The target is a DUF5329 domain-containing protein from Pseudoalteromonas.

Target sequence, whose residues carry no prefix: MKFYLVMFILLNATYSLKSIASTAAEIQHLLTFIEMSHCQYERNGSLHSAYDAKQHISKKYHYYQDDIESAEDFIRLTASKSSLSGKPYLIHCRNSKPTKSSEWLLLELKAFRKQKK

Starting antibody Fv, with heavy (H:) and light (L:) chains each numbered sequentially: VH: EVQLQESGPSLVKPSQTLSLTCSVTGDSSRVPGWSWIRKFPGNKLEYMGYITYQGDTVYHPSLKSRISITRDTSKNQYYLQLNSVTTEDTATYYCASALLDVWGAGTTVTVSS VL: DIVLTQSPATLSVTPGDSVSLSCRASQSVYGFLHWYQQKSHESPRLLIKYASTLNSGIPSRFSGSGSGTDFTLSINSVETEDFGMYFCQQSWSRPYTFGGGTKLEIK

This is the structural model for those sequences.
């Protein structure tokens, strides 16, 4: 009984460490993807450059660090909507209809995970 | 895996244009952009600028009047032009992925009469 | 521009020693600080990204810490292949900048 409990704990510990490292890499990729886009972020009706958006989202990331356990948590807490107004962030790219920042980043996360297989 | 190789002249005269090519091989389909970096004598590194996967450029302000970074996506090649060079542009030039996790071998360019 | 000041400029050690290299930013770069190694006649090699994340393929004797303005690269039990130049780099504020480097050399 004690023997099996130790094996289970060790397995979960190694899994958690890999998940944390993978999560950090995924978040770092998404921040780079935002900056390199050339898309404008709409926050509360105002347009901001991709560079300004990267900086804003990064400040929110520092604020919410302890609550972020996945790249999906990062997207939800920092890059989806205004904390004050609740309005969703919209992405304005050339030759595209505006889309929600959350949907845009989740698609990129999926593509990044496929590339990393 | 992505691999990068710089090519171009090793000697350029003052007032001329330095032109370098970065040739990219391997799977680069998800790389968000490409950077040019140079290392001066004395081990000082300078981030010169980058080009995004959509073709947008960002340049170091001190170089903005002289630098051009361009691409040919059909050849998977990225180009650096630096106009009106002086001896102070003598350096080893590197191309790298935008995250600076993959670097080319570097090419040393001497600007001299 | 954000100035990154690395210290010491030169660090002389014997293989097996543990060392710490400092990088100080002139203003906060938050966690957007990266560490590179460059050996003689080689291109730079990314060691640590975003202050503390070990890059793939880098030995676990390398580690990074810090946030804001003060950052440290640590090498546990230096090996002979670790001698060379070490640079920090910030990607928070344009223009992105490098530190002046620390030379790690054999005593």

Every structure and binding outcome here is a computed prediction, not a measurement.

Which better describes the L:R94F variant: a stronger binder than the starting design, or a weaker one?

Prediction: A much weaker one. In CDR-L3, L:R94 forms a salt bridge with target E35, packs against Y51 and hydrogen-bonds to it through the backbone. Phenylalanine cannot pair with an acid, which probably explains why no reliable complex emerges. The starting design remains the lead.

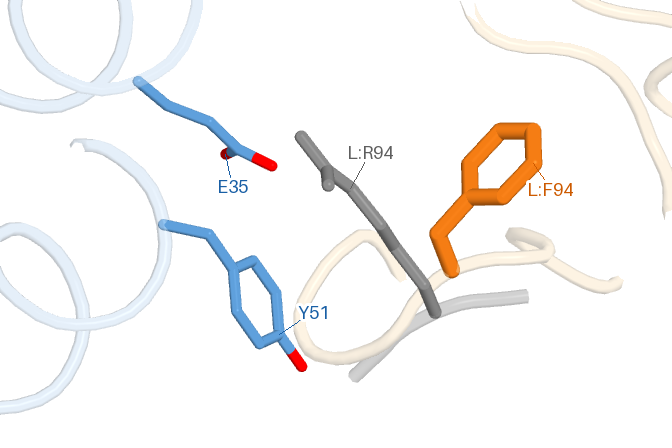
L:R94F near target E35 and Y51, with the old side chain gray, the new one orange and target residues blue. Only one of the repeated predictions is pictured each time, with dashes for its possible hydrogen bonds; the text counts only contacts that most of the models share.

Would swapping the current lead for the H:D56S/L:W92F variant improve our hit?

Prediction: Yes, an improvement. In CDR-H2, H:D56 rests against target H38, whereas serine hydrogen-bonds to it. In CDR-L3, the smaller L:F92 gives up tryptophan's packing on S58 and K59, but keeps Q55 and extends the backbone hydrogen bonding from K54 and Q55 to Y51. L:Y96 stops packing against E35. Either substitution could supply the gain, and both carry forward.

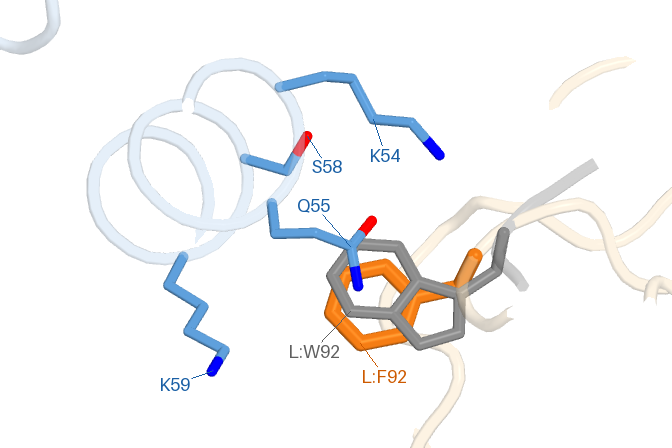
L:W92F beside target K54, Q55, S58 and K59.

With H:A98D/L:K49Q, does the binder become less sticky toward the target?

Prediction: Yes, far less sticky. H:A98 in CDR-H3 grazes target M36, and framework residue L:K49 grazes Q28. The variant finds no convincing binding mode. A charge beside hydrophobic methionine may be costly, though the lost lysine could also matter.

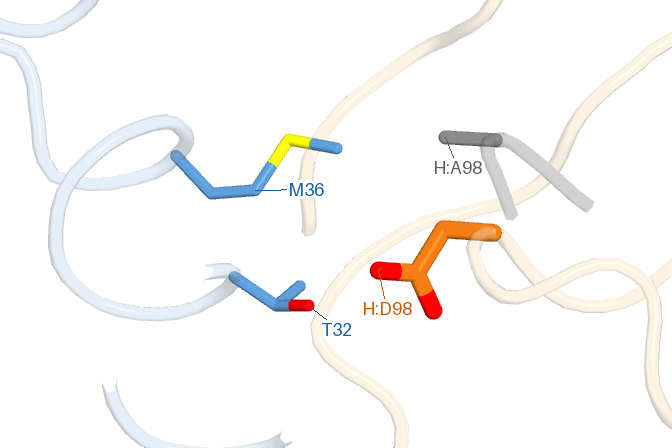
H:A98D near target T32 and M36.

Does the H:Y53S variant bind less well than the current lead?

Prediction: No, about as well. This CDR-H2 tyrosine only brushes target M36 and S37, and serine makes no lasting contact. The salt bridge from H:R30 to E108 also disappears, so neither interaction seems essential. The lead stays unchanged.

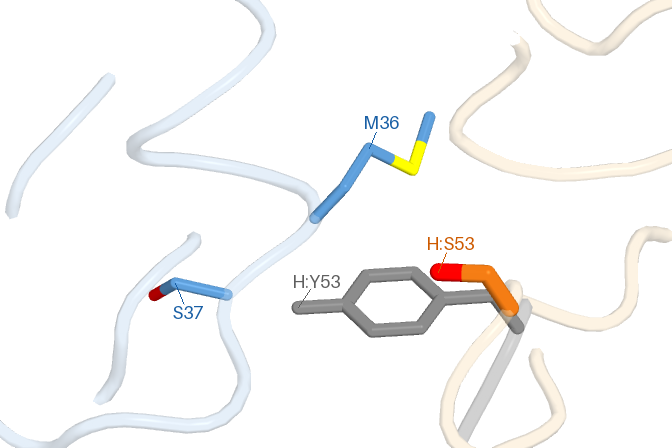
H:Y53S near target M36 and S37.

Hypothetically, would L:Y30S make this binder worse or better?

Prediction: Much worse. In CDR-L1, the L:Y30 ring lies against target K59 and H62, while serine holds neither. An aromatic face can cover both a lysine's hydrocarbon stretch and a histidine ring, and serine is probably too short to replace it.

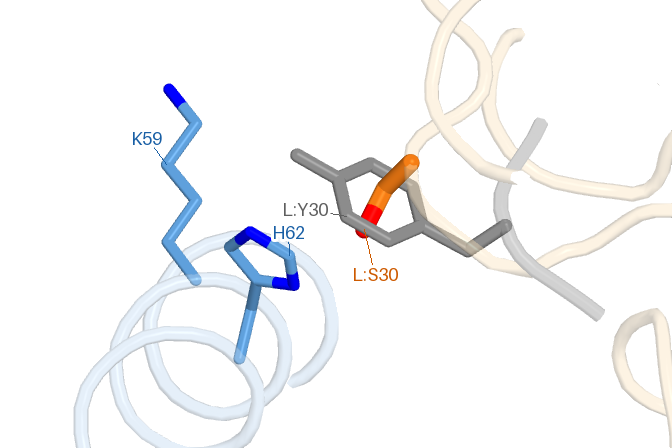
L:Y30S beside target K59 and H62.

True or false: the L:F32W variant would outperform the current lead.

Prediction: True, it would bind better. L:F32, also in CDR-L1, packs against target K54 and S58. Tryptophan keeps both, reaches L31 and hydrogen-bonds to S58. Its broader ring and NH donor appear to suit this partly greasy, partly polar spot, even though the H:R30 salt bridge to E108 drops out. This becomes the lead.

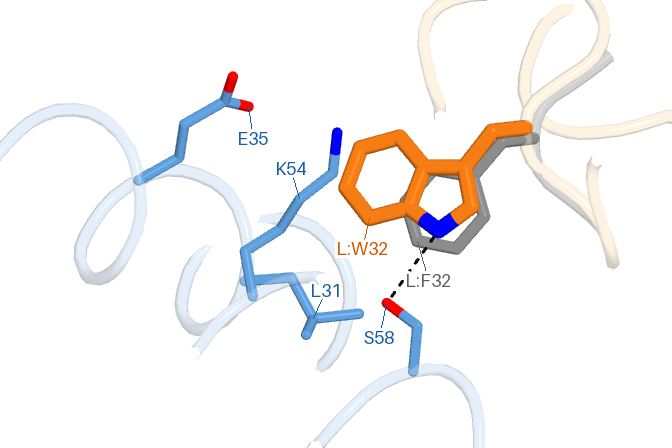
L:F32W among target L31, E35, K54 and S58.

Is the H:Y50S variant a stronger binder than the current lead, or a weaker one?

Prediction: A far weaker one. H:Y50 in CDR-H2 presses against target M36, and with serine the model cannot place the antibody with confidence. Methionine sits well against aromatic rings, so removing this one probably takes away an important hydrophobic support.

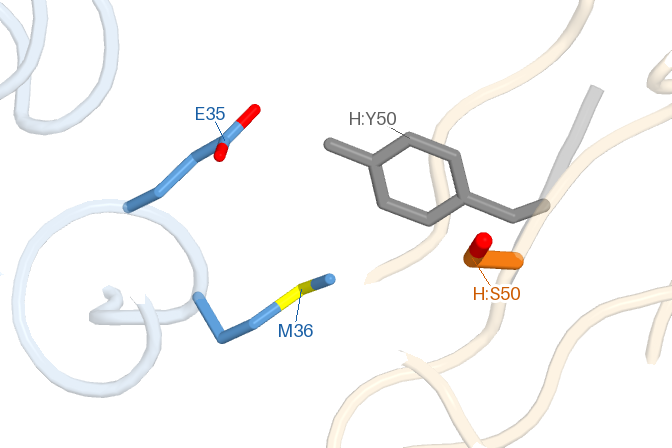
H:Y50S near target E35 and M36.

Would trading the current lead for H:Y50F/L:Y96I improve our hit?

Prediction: No, it is a lateral change. H:F50 still covers target M36, suggesting that the ring matters more than the hydroxyl. In CDR-L3, L:Y96 hydrogen-bonds to E35 and K54 and packs against Y51, while isoleucine has no stable partner. Those contacts seem dispensable, at least in this pairing. Neither substitution is kept.

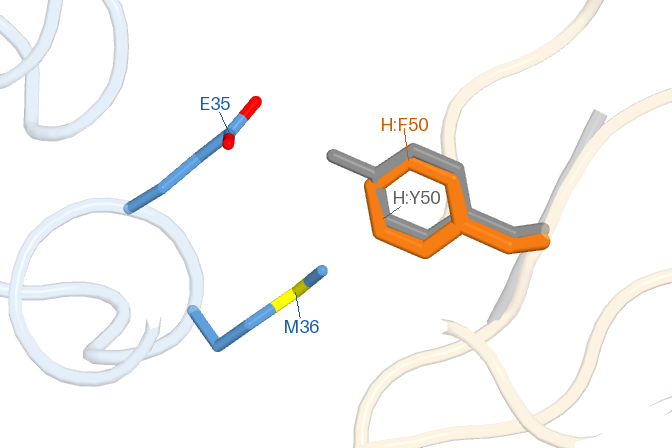
H:Y50F near target E35 and M36.

Does L:S91N/L:F92N make the binder less sticky?

Prediction: Yes, much less sticky. Both CDR-L3 residues make backbone hydrogen bonds to target K54, and L:F92 also bonds to and packs against Q55. The double asparagine variant has no dependable pose. Backbone bonds rely on loop shape, which either substitution might disturb, and the ring over Q55 is gone too.

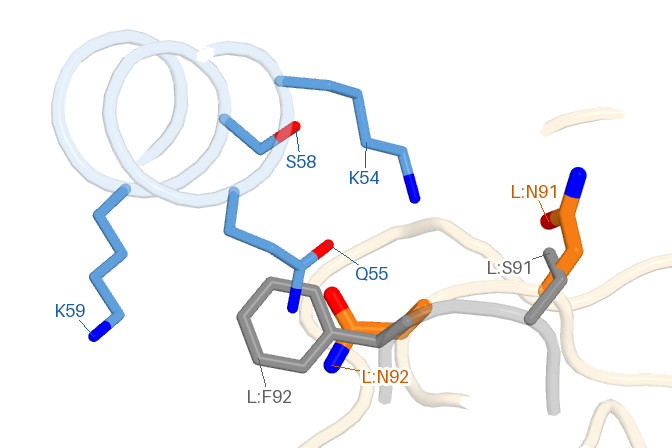
L:S91N/L:F92N beside target K54, Q55, S58 and K59.

Does the L:S93L variant bind the target less well than the current lead?

Prediction: Yes, far less well. L:S93 makes only glancing contact with target Y51 and Q55, yet leucine leaves the complex uncertain. Such faint contacts do not explain the loss. A bulky side chain may crowd the target or distort CDR-L3 between the well-connected L:F92 and L:R94.

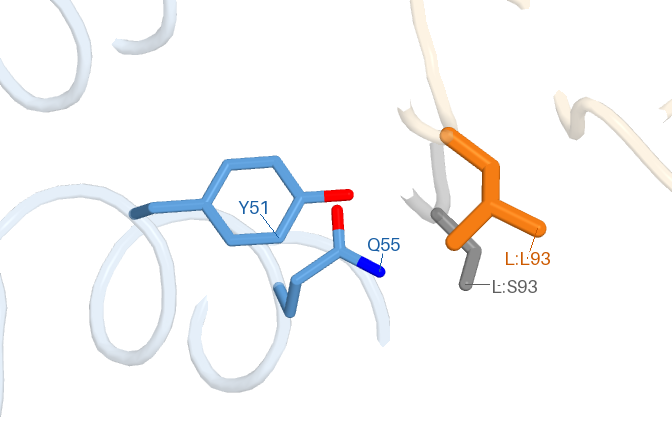
L:S93L near target Y51 and Q55.

Would H:Y53I/L:Y30F make binding worse or better?

Prediction: Neither, it stays about the same. H:I53 gives up tyrosine's faint touch on target M36. L:F30 keeps the packing on K59 and H62 that serine lost, which points to the ring as the useful part. L:W32 packing on S58 and hydrogen bonds from L:F92 to Q55 and L:Y96 to K54 fall away with little net effect. The lead stands.

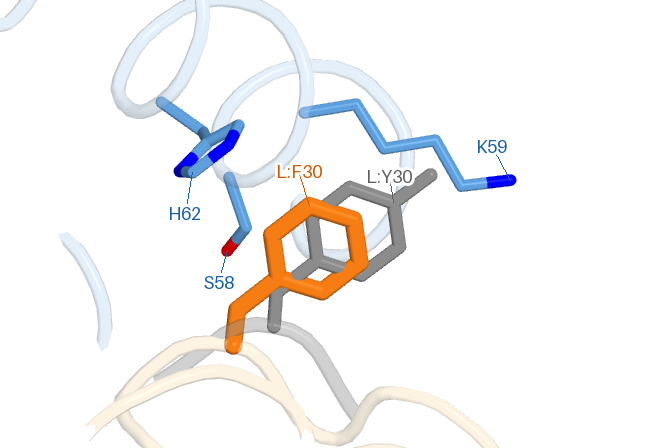
L:Y30F beside target S58, K59 and H62.

True or false: L:Y30H/L:F92L would outperform the current lead.

Prediction: False, it would fall far short. No credible complex forms once the rings against target K59, H62 and Q55 are replaced. Histidine is smaller and more polar than tyrosine, and leucine lacks phenylalanine's flat face. Either could be responsible.

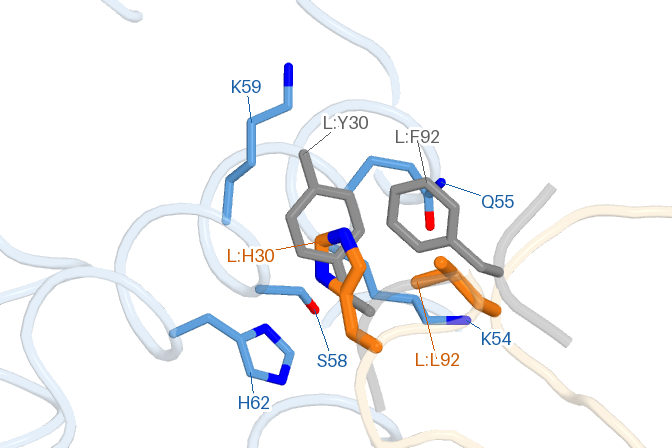
L:Y30H/L:F92L along target K54, Q55, S58, K59 and H62.

Which better describes H:L99S/L:Y96W: stronger than the current lead, or weaker?

Prediction: Much weaker. H:L99 in CDR-H3 packs against target T32, and L:Y96 sits among E35, Y51 and K54. The variant settles into no trustworthy pose. Since isoleucine was tolerated at L:96, losing tyrosine's contacts is an unlikely sole cause. Tryptophan may be too large, or serine may leave a gap over T32.

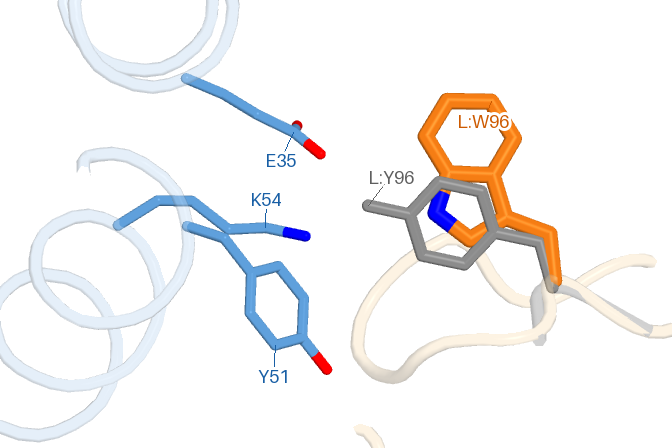
L:Y96W laid onto the earlier design's pose, near target E35, Y51 and K54.

Would replacing the current lead with H:R30K/H:Y50L be an improvement?

Prediction: No, a large setback. In CDR-H1, lysine keeps arginine's packing on target Q115 but not its hydrogen bond. H:L50 fails to hold M36. H:Q54 gains contact with H38, while L:Y96 loses its bond to K54. The result fits a need for a ring at H:50, although the lysine may share the blame.

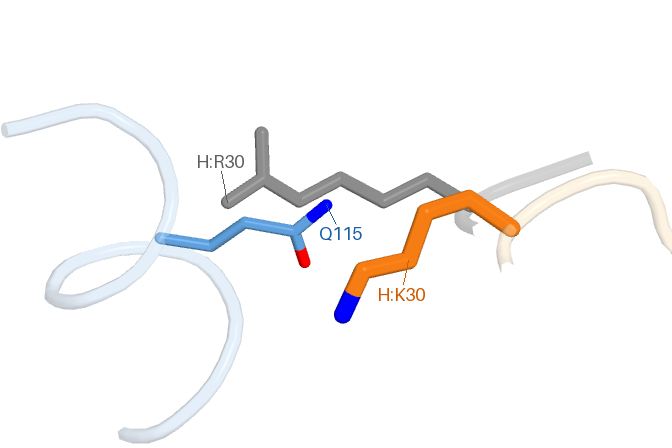
H:R30K beside target Q115.

With H:L99Y, does the binder become less sticky?

Prediction: Yes, less sticky. Tyrosine keeps leucine's packing on target T32 and adds packing and a hydrogen bond with H29. H:Y50 gains a bond to E35, and H:T52 and H:A98 close in on M36, while L:T53 loses its bond to Q28. These mostly added contacts do not explain the decline, though accommodating the larger ring may strain the fit.

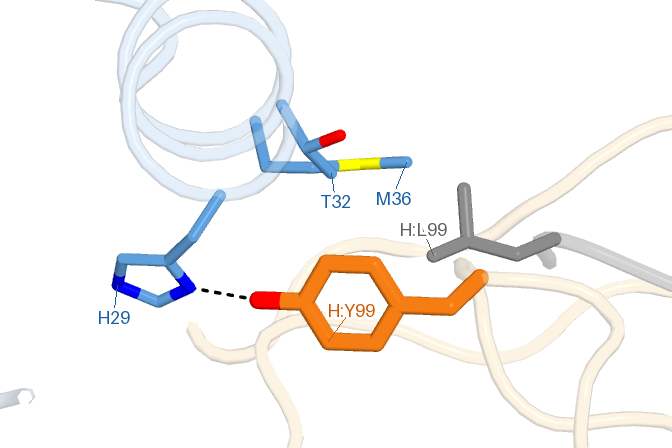
H:L99Y near target H29, T32 and M36.

Does H:R30H/L:F92N bind less well than the current lead?

Prediction: Yes, much less well. The model finds no reliable arrangement. Histidine may be too short to reach target Q115 as arginine does, and asparagine removes the ring against Q55. Every variant without an aromatic at L:92 has fared poorly, but each also carried another substitution.

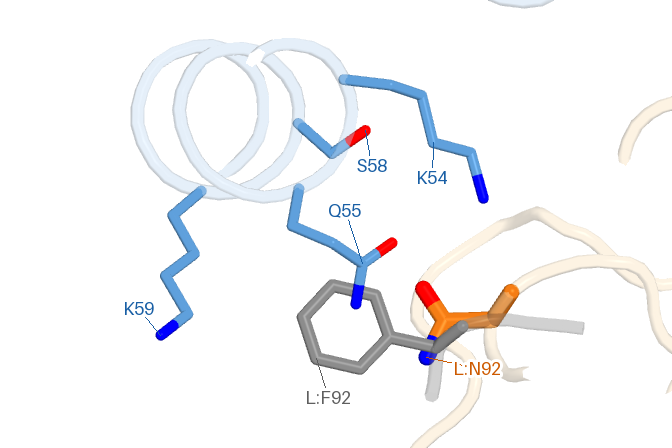
L:F92N beside target K54, Q55, S58 and K59.

Hypothetically, would L:T53M make this binder worse or better?

Prediction: Better. In CDR-L2, L:T53 hydrogen-bonds to target Q28. Methionine trades that bond for packing along A24, A25 and Q28. Alanines leave a shallow hydrophobic patch on this helix, which a long, flexible side chain plausibly covers well. The substitution joins the lead.

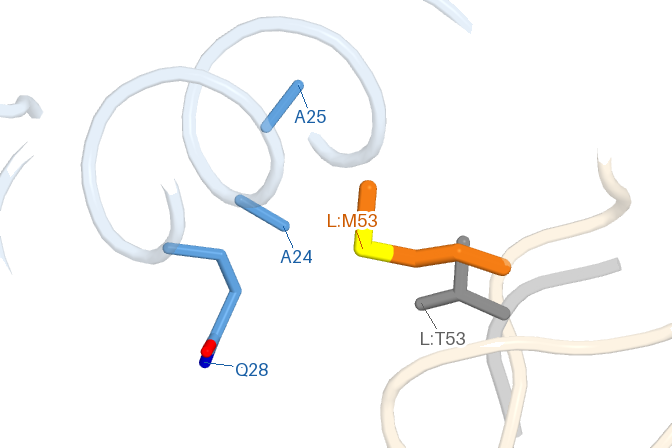
L:T53M against target A24, A25 and Q28.

True or false: H:T52V/H:S56D would outperform the current lead.

Prediction: True, it would bind more strongly. In CDR-H2, H:T52 only skims target M36, whereas valine packs against H38. The restored H:D56 keeps serine's packing on H38, loses its hydrogen bond and forms a salt bridge with target R94. H:Y50 gains a bond to H38, while L:F92 loses its backbone bond to Q55. Aspartate lacked this salt bridge in the starting design, so the substitutions may cooperate. Both are kept.

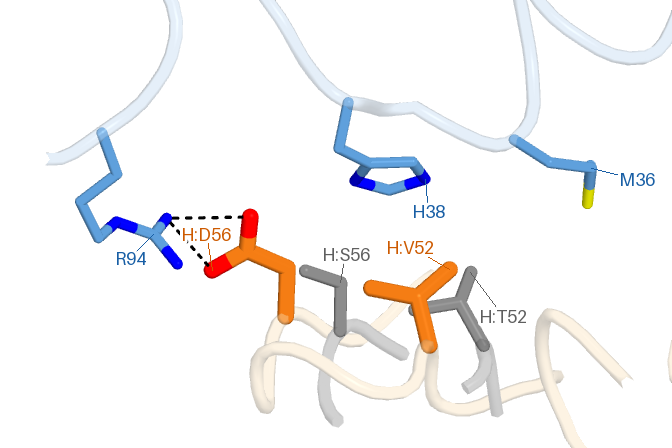
H:T52V/H:S56D near target M36, H38 and R94.

This variant is the best overall and is predicted to bind far better than the start, with a confidently modelled interface. Its net substitutions are H:T52V, L:F32W, L:T53M and L:W92F.

Final sequence: VH: EVQLQESGPSLVKPSQTLSLTCSVTGDSSRVPGWSWIRKFPGNKLEYMGYIVYQGDTVYHPSLKSRISITRDTSKNQYYLQLNSVTTEDTATYYCASALLDVWGAGTTVTVSS VL: DIVLTQSPATLSVTPGDSVSLSCRASQSVYGWLHWYQQKSHESPRLLIKYASMLNSGIPSRFSGSGSGTDFTLSINSVETEDFGMYFCQQSFSRPYTFGGGTKLEIK

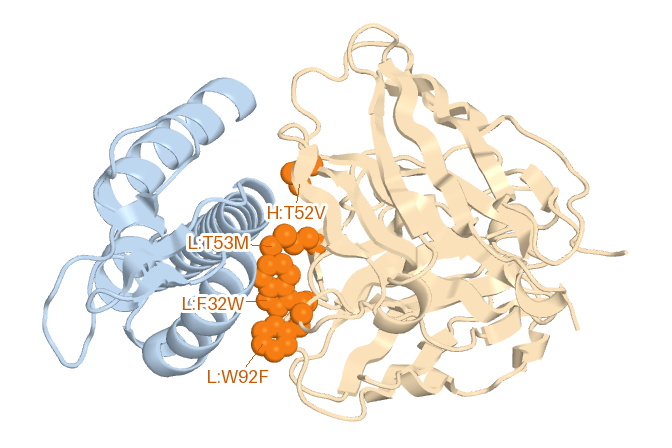
The final complex, with the target pale blue, the binder pale orange and side chains that differ from the start as orange spheres.

The predictions favor a binder that lays aromatic rings along this target's helices. They support tyrosine or phenylalanine at L:30 against K59 and H62, the same at H:50 against M36, and tryptophan at L:32 among L31, K54 and S58. Phenylalanine at L:92 over Q55 also looks useful, though it was never tested alone. Methionine at L:53 suits the A24 and A25 patch, and leucine is preferred to tyrosine at H:99 over T32.

Among polar contacts, the predictions favor arginine at L:94 facing E35, and a CDR-L3 whose backbone can reach Y51 and K54. Valine at H:52 together with aspartate at H:56 suits target H38 and R94. H:R30 against Q115 seems worth retaining, on evidence from paired substitutions only. H:53 tolerates change, and L:96 accepts isoleucine in one pairing.

They disfavor shrinking the rings at L:30 or H:50 to serine, replacing L:R94 with a hydrophobic ring, and adding bulk at L:93 or H:99. Less certainly, they argue against an acid beside M36 and against non-aromatic residues at L:92.